Interviewer: The target is a MutT/nudix family protein, and the site spans strands, loops and a helical stretch.

Its sequence is: MKNRATVLCIQDGKILLVARERAHWALPGGRIKRTEPPEAAARRELEEETGLSVSQISYYFQFQGFSTLHHVFVASLPANAVPEPLNEIARCRWFAPSKIASLSASVPTRGIVDLFVRRIANASGLVPCAF

The starting minibinder, of 93 residues, is: RRLVRLSPAARRRYRRELRRIARRTPGVDADDVVREYDRLSADQLNRLVTAAVALDDGDDDDADQRILPRMTRYLARGGPVDLSVEEIRRRLR

Predicted complex (target, then binder):
């Protein structure tokens, strides 16, 4: 089972997605190194892919794909933060969650966003939703 | 090797993804694929997924993008599902 840190950056009700050239939209993130704490991986991948340095980041839930365990974080951004596509990322864009379901996005991205939206809708629950 | 086990919620989510992929796959009837998927027992589905995962050697977050089409084509051609993980894996090629 591979471990990935995956980040929901939320601003003004929209979620940040990134895309490599000619690739599906995806949540920012990447593989957690063997000795690396998942939070450190989340911060590192977000910075490497978008240049963003987060003010707060919180571990929210796990999402299990077929072969990958996503450690899903929610990140708080500085008010004037502007993501830049860096390294292998060609584009960054903000999307309303409702638009992501029909978007050319990766399978885990659609699943994670759907689960997150459902969890917010049931916000009276205090326990993180395991997928 | 551990068997991949899908929750009922995950099974429903991947049903939608399989249909999406089948609609984009030449020569595949999406309704037939979904029908075959729905006929799988939990154990049959878990063995099929485990076999398909075992064939993937990618080191990225696109694994589901590669695994789901393999499952789609297997179901579309009536691949037998009452077999061991290893036997299904050989037939998925």
């Amino acid at each position: 089972m591979k471990n990935r840190a995956t980040v929901l950056c939320i601003q003004d009700g929209k979620i940040l997605l990134v895309a490599r050239e000619r690739a599906h939209w995806a949540l920012p993130g990447g593989r957690i190194k063997r000795t690396e704490p998942p939070e450190a991986a989340a911060r590192r991948e977000l910075e490497e892919e978008t240049g963003l340095s987060v003010s707060q980041i919180s571990y929210y839930f796990q999402f299990q794909g077929f072969s990958t365990l996503h450690h899903v974080f929610v990140a708080s951004l500085p008010a004037n933060a502007v993501p830049e596509p860096l390294n292998e990322i060609a584009r960054c864009r903000w999307f309303a969650p409702s638009k992501i379901a029909s978007l050319s996005a990766s399978v885990p991205t659609r699943g994670i966003v759907d689960l997150f939206v459902r969890r917010i809708a049931n916000a009276s629950g205090l326990v993180p939703c395991a997928f | 090797r551990r068997l991949v086990r899908l929750s009922p919620a995950a099974r429903r989510r991947y049903r939608r993804e399989l249909r999406r992929i089948a609609r984009r796959t030449p020569g595949v009837d999406a309704d037939d694929v979904v029908r075959e998927y729905d006929r799988l027992s939990a154990d049959q589905l878990n063995r099929l997924v485990t076999a398909a995962v075992a064939l993937d050697d990618g080191d990225d977050d696109d694994a589901d993008q590669r695994i789901l089409p393999r499952m789609t084509r297997y179901l579309a051609r009536g691949g037998p599902v009452d077999l061991s993980v290893e036997e299904i894996r050989r037939r998925l090629r």

What kind of evidence do we have?

Designer: Every structure and binding outcome here is computed, and none is measured. Substituted residues are always the binder's, and the partners they touch are the target's.

Interviewer: What about Glu17→Ile with Gln65→Ser? Glu17 touches Val107 and forms a salt bridge with Arg110, while Gln65 rests against Ser106.

Designer: The pair is expected to make little difference, so the starting design remains the current lead. Ser65 hydrogen-bonds to the Val107 backbone, while Ile17 loses the salt bridge. A gain and a loss may cancel.

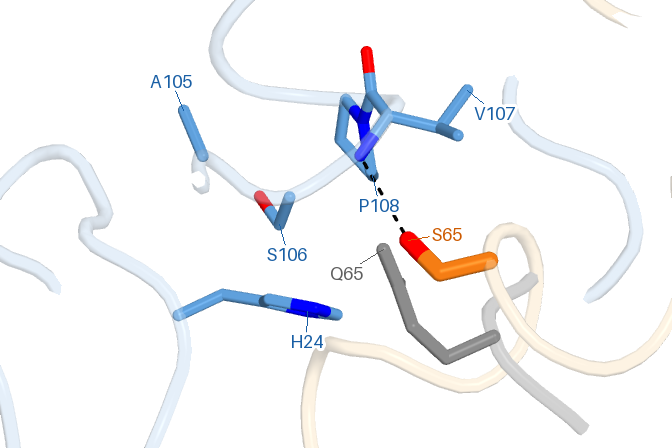
Gln65→Ser, old side chain gray and new orange, with target residues including Ser106 and Val107 in blue. The close-ups each come from a single predicted structure, whose polar contacts are dashed; the discussion ignores those that don't recur across predictions.

Interviewer: And Gln65→Asp alone, at that same Ser106 contact in the binder's fourth helix?

Designer: It is expected to help greatly, and this candidate becomes the current lead. Asp65 touches Ser106 and Val107 and hydrogen-bonds to the latter's backbone. Val107 begins a helix, where exposed backbone NH groups probably suit a short, negative side chain.

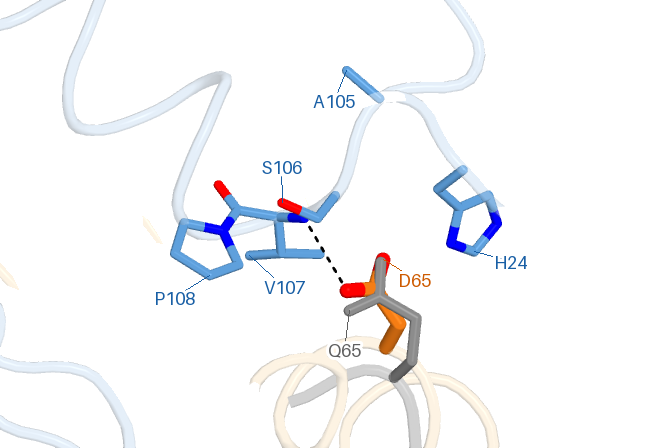
Gln65→Asp with target Ser106, Val107 and Pro108.

Interviewer: Nearby, binder Ile67 lies against target Phe66. What does Ile67→Tyr do?

Designer: That is expected to hurt badly. Tyrosine still meets Phe66, but binder Arg20 loses its hydrogen bond to the Ala101 backbone. The larger ring may nudge the binder out of position.

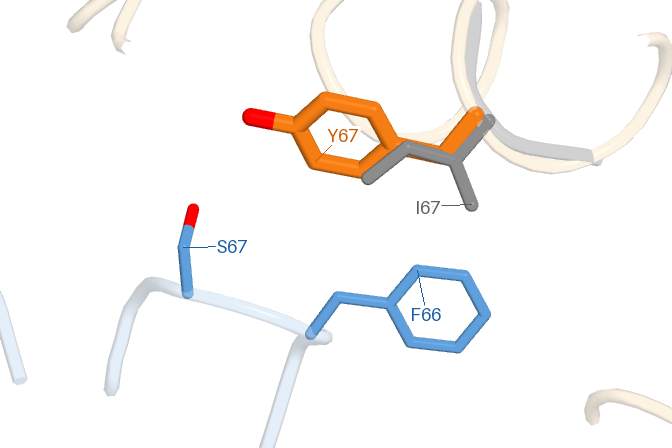
Ile67→Tyr with target Phe66 and Ser67.

Interviewer: How about Asp65→Leu, replacing the residue bonded to the Val107 backbone?

Designer: It is expected to hurt severely. No reliable binding arrangement emerges, so there are no contacts to read. Leucine's side chain has neither charge nor hydrogen-bonding ability, which may be why.

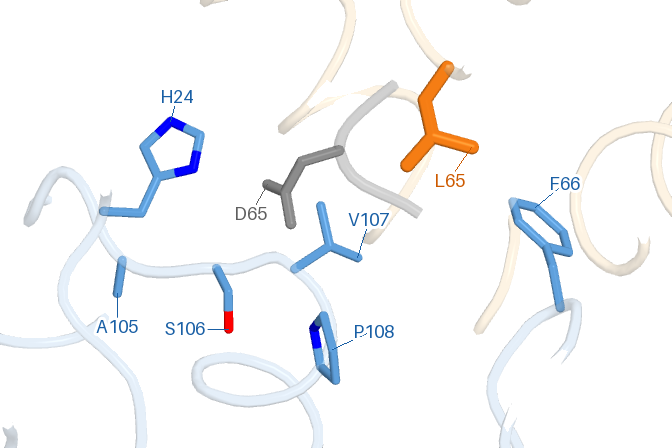
Asp65→Leu laid onto the earlier design's pose, with target Phe66, Ser106 and Val107.

Interviewer: Take Asp59→Ala with Asp64→Leu. Asp59, in a loop, pairs with Lys2 and Arg31. Asp64, in the fourth helix, bonds to the Phe66 backbone and touches Val107 and Pro108.

Designer: Together they are expected to hurt greatly, and the binder cannot be placed with confidence. Losing both sets of polar contacts is a plausible cause, though their shares are unknown.

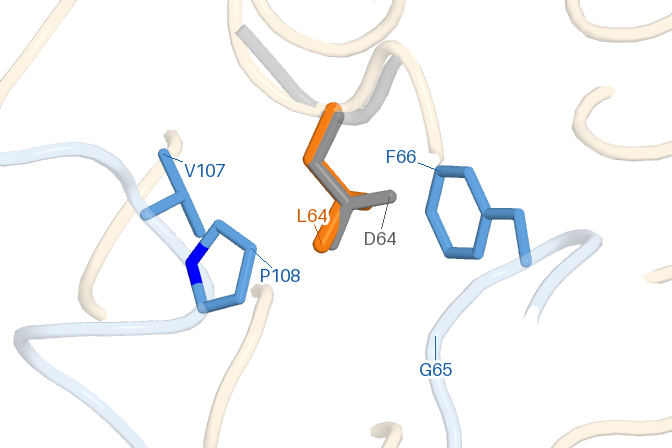
Asp64→Leu with target Phe66, Val107 and Pro108.

Interviewer: What of Glu17→Trp and Ile67→Met, at the Arg110 salt bridge and a Phe66 contact?

Designer: This candidate is expected to hurt binding. Trp17 still touches Val107 and Met67 still touches Phe66, but the binder's first helix loses its salt bridges to Arg110 and Asp114, which may account for the decline.

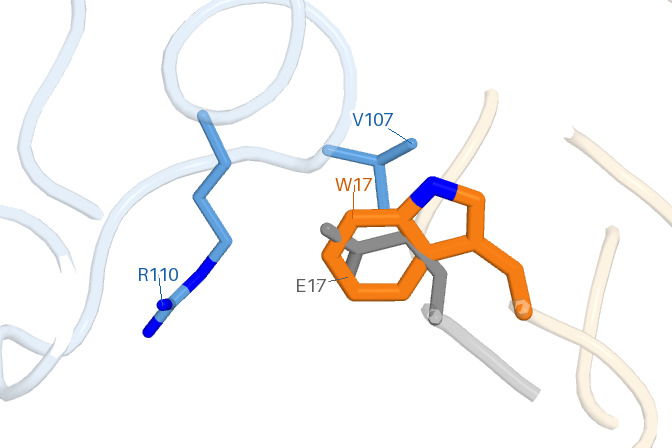
Glu17→Trp with target Val107 and Arg110.

Interviewer: And Asp65→Ile, where aspartate meets Ser106 and Val107?

Designer: Isoleucine is expected to hurt a great deal. It touches His24 and Ser106 without bonding to Val107. Hydrophobic contact seems a poor replacement for aspartate here.

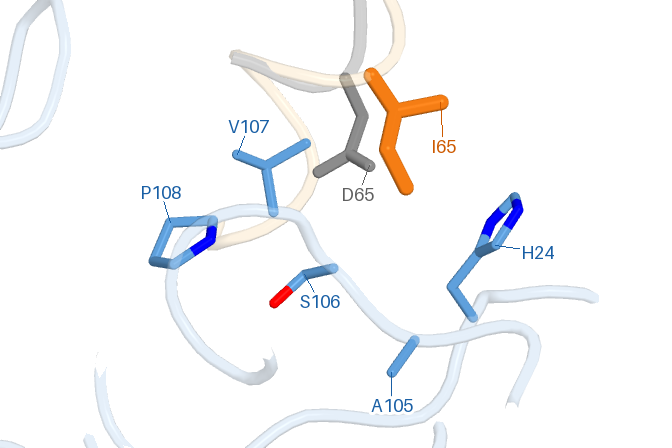
Asp65→Ile with target His24, Ser106 and Val107.

Interviewer: Suppose Val53→Phe accompanies Asp64→Phe. Val53, in the third helix, touches Phe66, and Asp64 bonds to its backbone.

Designer: The combination is expected to hurt sharply. No dependable complex is predicted. Two added rings might crowd Phe66, and the side-chain hydrogen bond becomes impossible.

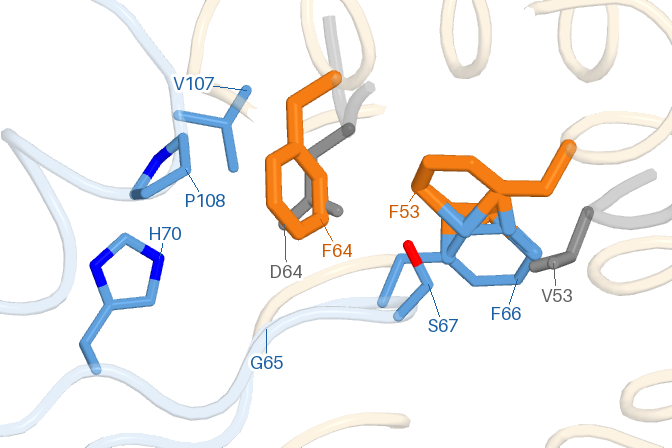
Asp64→Phe and Val53→Phe with target Phe66, His70 and Val107.

Interviewer: What does Asp64→Ile do alone, at that contact with Phe66, Val107 and Pro108?

Designer: It is expected to hurt greatly. Isoleucine keeps all three neighbours, but the Phe66 backbone loses its hydrogen bonds to both this position and binder Tyr14. That suggests filling the space is not enough.

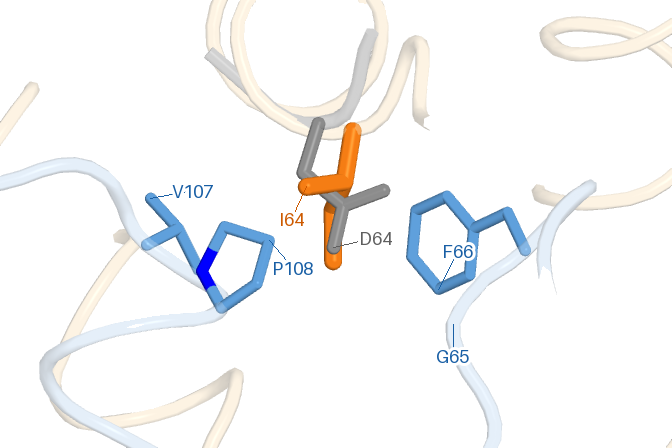
Asp64→Ile with target Phe66, Val107 and Pro108.

Interviewer: How does Arg13→Ile fare with Asp65→Leu? Arg13, in the first helix, leans on Phe63, and Asp65 bonds to Val107.

Designer: The pair is expected to hurt badly. The binder shifts, putting Ile13 against Gly111 and Leu115, and Leu65 against Phe66 and Val107. Leu65 already does poorly alone, so this says little about Ile13.

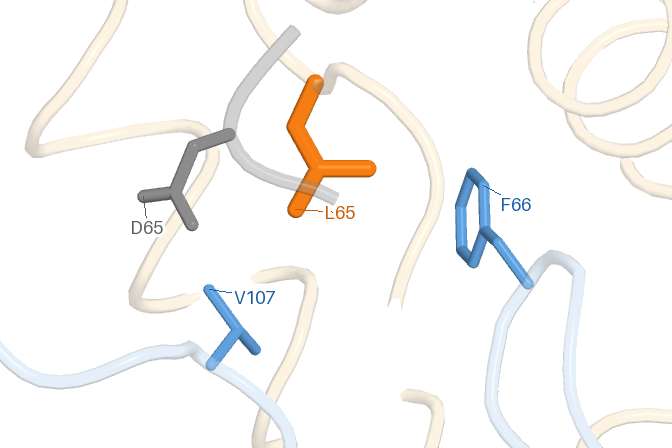
Asp65→Leu with target Phe66 and Val107, the old binder laid onto the new pose.

Interviewer: Consider Val49→Trp and Asp61→Glu. Val49 touches Phe66 from the third helix, and Asp61 pairs with Arg4 from a loop.

Designer: These are expected to hurt severely. Both contacts survive, and Glu61 adds a hydrogen bond to Ser106, but binder Leu6, Arg16 and Arg20 lose their links to Phe66, Asp114 and Ala101, respectively. Extra bulk at either position may disturb the wider fit.

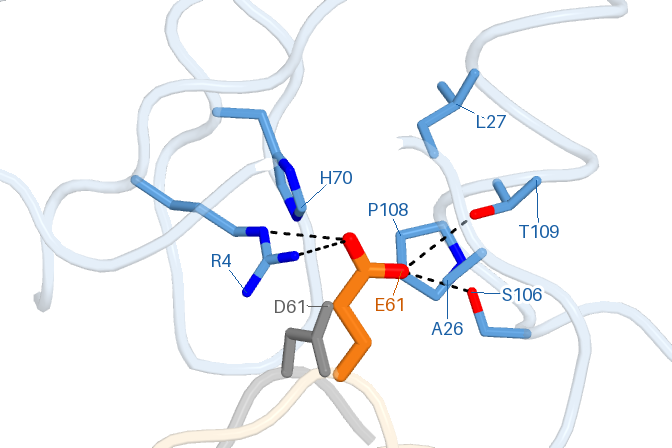
Asp61→Glu with target Arg4, Ala26 and Ser106.

Interviewer: And Tyr14→Val with Arg20→Ser in the first helix? Tyr14 bonds to the Phe66 backbone and touches Val107, while Arg20 reaches Ala101 and Arg110.

Designer: They are expected to hurt. Val14 retains only a nonpolar contact with Phe66, and Ser20 has no lasting partner. The shorter side chains probably cover too little of the site.

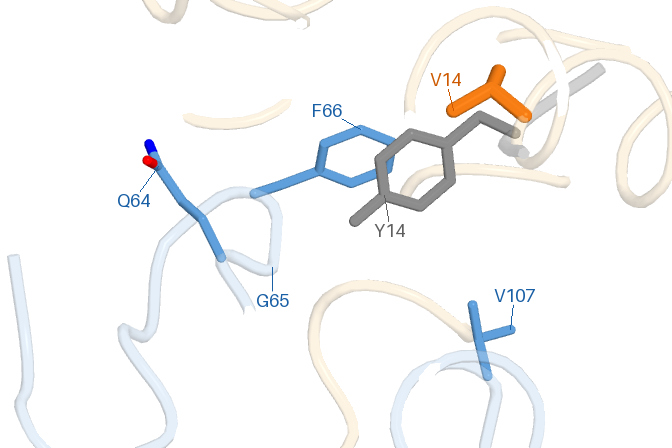
Tyr14→Val with target Phe66 and Val107.

Interviewer: What about Tyr14→Phe alone, at the same contact with Phe66 and Val107?

Designer: Predicted binding is about unchanged, and the current lead keeps tyrosine. Phe14 lies against Gly65 and Phe66 without the hydrogen bond, so the hydroxyl looks dispensable.

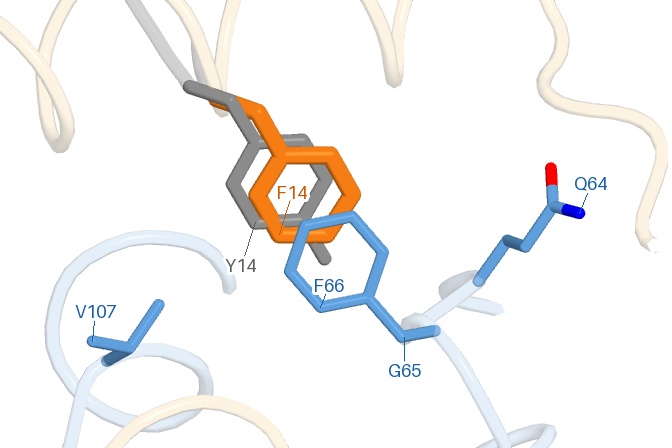
Tyr14→Phe with target Gly65, Phe66 and Val107.

Interviewer: How does Ile67→Asn fare, where isoleucine meets Phe66?

Designer: It is expected to hurt. Asparagine still reaches Phe66, but a polar amide probably suits the ring less well. As with tyrosine here, binder Arg20 loses its bond to Ala101.

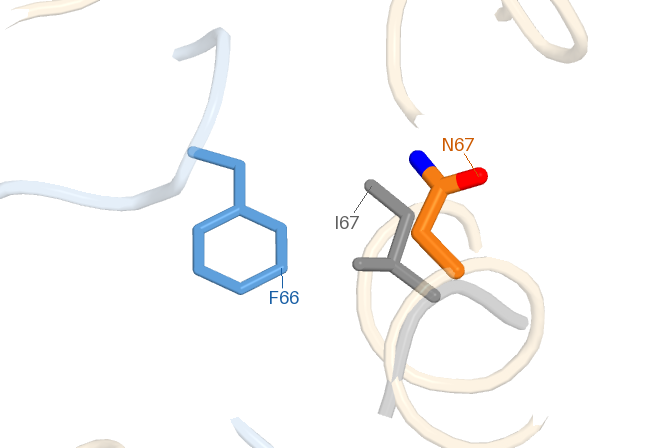
Ile67→Asn with target Phe66.

Interviewer: What if Tyr14→Phe joins Asp65→Gln, changing residues bonded to the Phe66 and Val107 backbones?

Designer: That is expected to hurt. Phe14 touches Gly65 and Phe66, and Gln65 bonds to His24 and the Val107 backbone. Since Phe14 alone is neutral, glutamine is the likely cause. Aspartate's charge or shorter reach seems to matter beyond the hydrogen bond.

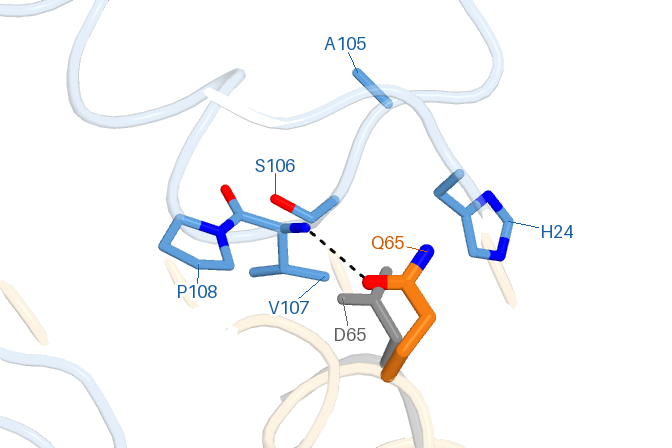
Asp65→Gln with target His24, Ser106 and Val107.

Interviewer: And Ala52→Leu with Asp65→Gln? Ala52, in the third helix, has no regular partner, while Asp65 meets Ser106 and Val107.

Designer: This pairing is also expected to hurt. Leu52 finds no stable contact, and Gln65 bonds to the Ala105 and Val107 backbones, while binder Asp64 loses its bond to Phe66. Glutamine is again the suspect, though it is not isolated here.

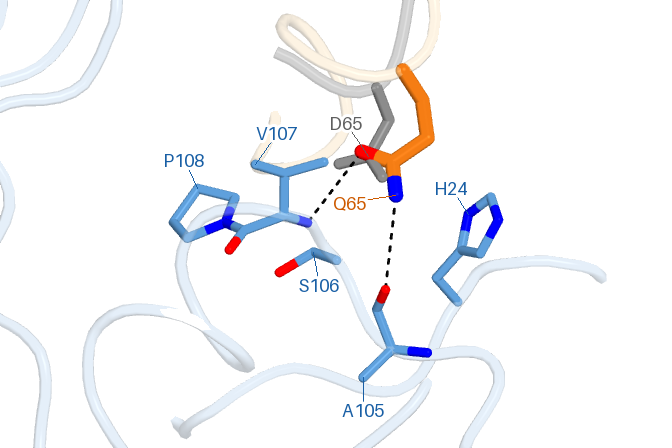
Asp65→Gln with target Ala105, Ser106 and Val107.

Interviewer: What about Ala9→Arg with Asp59→Gln? Ala9, in the first helix, makes no consistent contact, and Asp59 pairs with Lys2 and Arg31.

Designer: Together they are expected to help, and this candidate becomes the current lead. Arg9 has no stable partner, Gln59 only grazes Lys2, and binder Tyr14 loses its hydrogen bond to Phe66. The contacts do not explain the gain, and neither substitution can take sole credit.

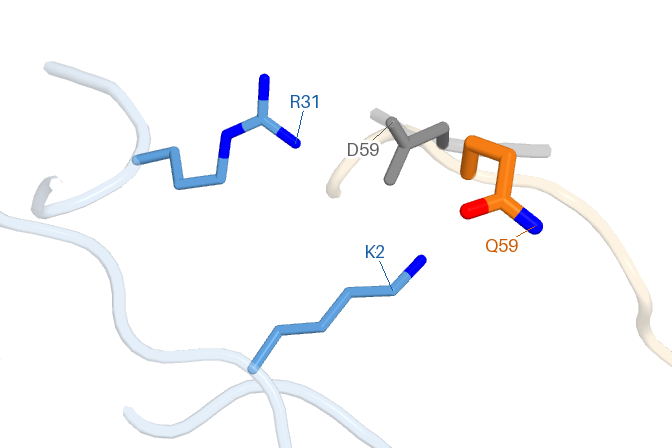
Asp59→Gln with target Lys2 and Arg31.

Interviewer: Which design is best overall?

Designer: The one carrying Ala9→Arg, Asp59→Gln and Gln65→Asp. It has a confidently modelled interface and is predicted to bind far better than the start.

Its sequence is: RRLVRLSPRARRRYRRELRRIARRTPGVDADDVVREYDRLSADQLNRLVTAAVALDDGQDDDADDRILPRMTRYLARGGPVDLSVEEIRRRLR

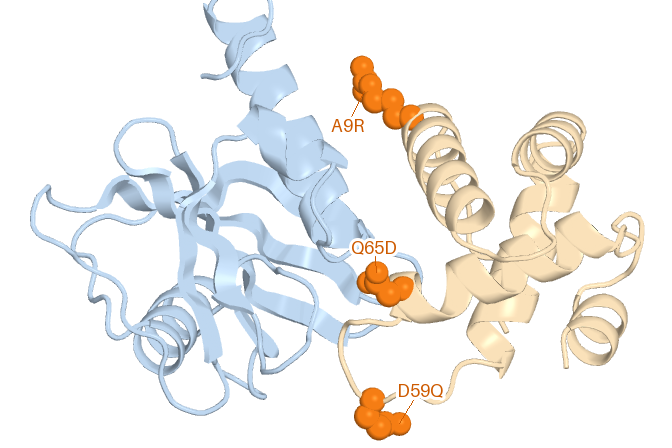
The final complex, target pale blue and binder pale orange, with side chains that differ from the start as orange spheres.

Interviewer: So what does this target want from a binder?

Designer: The predictions favor aspartates at binder positions 64 and 65, hydrogen-bonded to the backbones of target Phe66 and Val107. Around the Phe66 ring, they favor a largely hydrophobic cradle of binder Leu6, Tyr14, Val49, Val53, Ile67, Leu68 and Met71, with phenylalanine also acceptable at 14. At the edges, the best design keeps salt bridges from binder Arg16, Glu17 and Asp61 to target Asp114, Arg110 and Arg4, plus binder Arg20's bond to Ala101, though none is tested alone. The salt bridges from position 59 appear dispensable.

The predictions argue against hydrophobic residues at binder positions 64 and 65, glutamine at 65, and tyrosine or asparagine at 67. Large rings at 49 and 53 also look risky, though that evidence comes only from paired substitutions.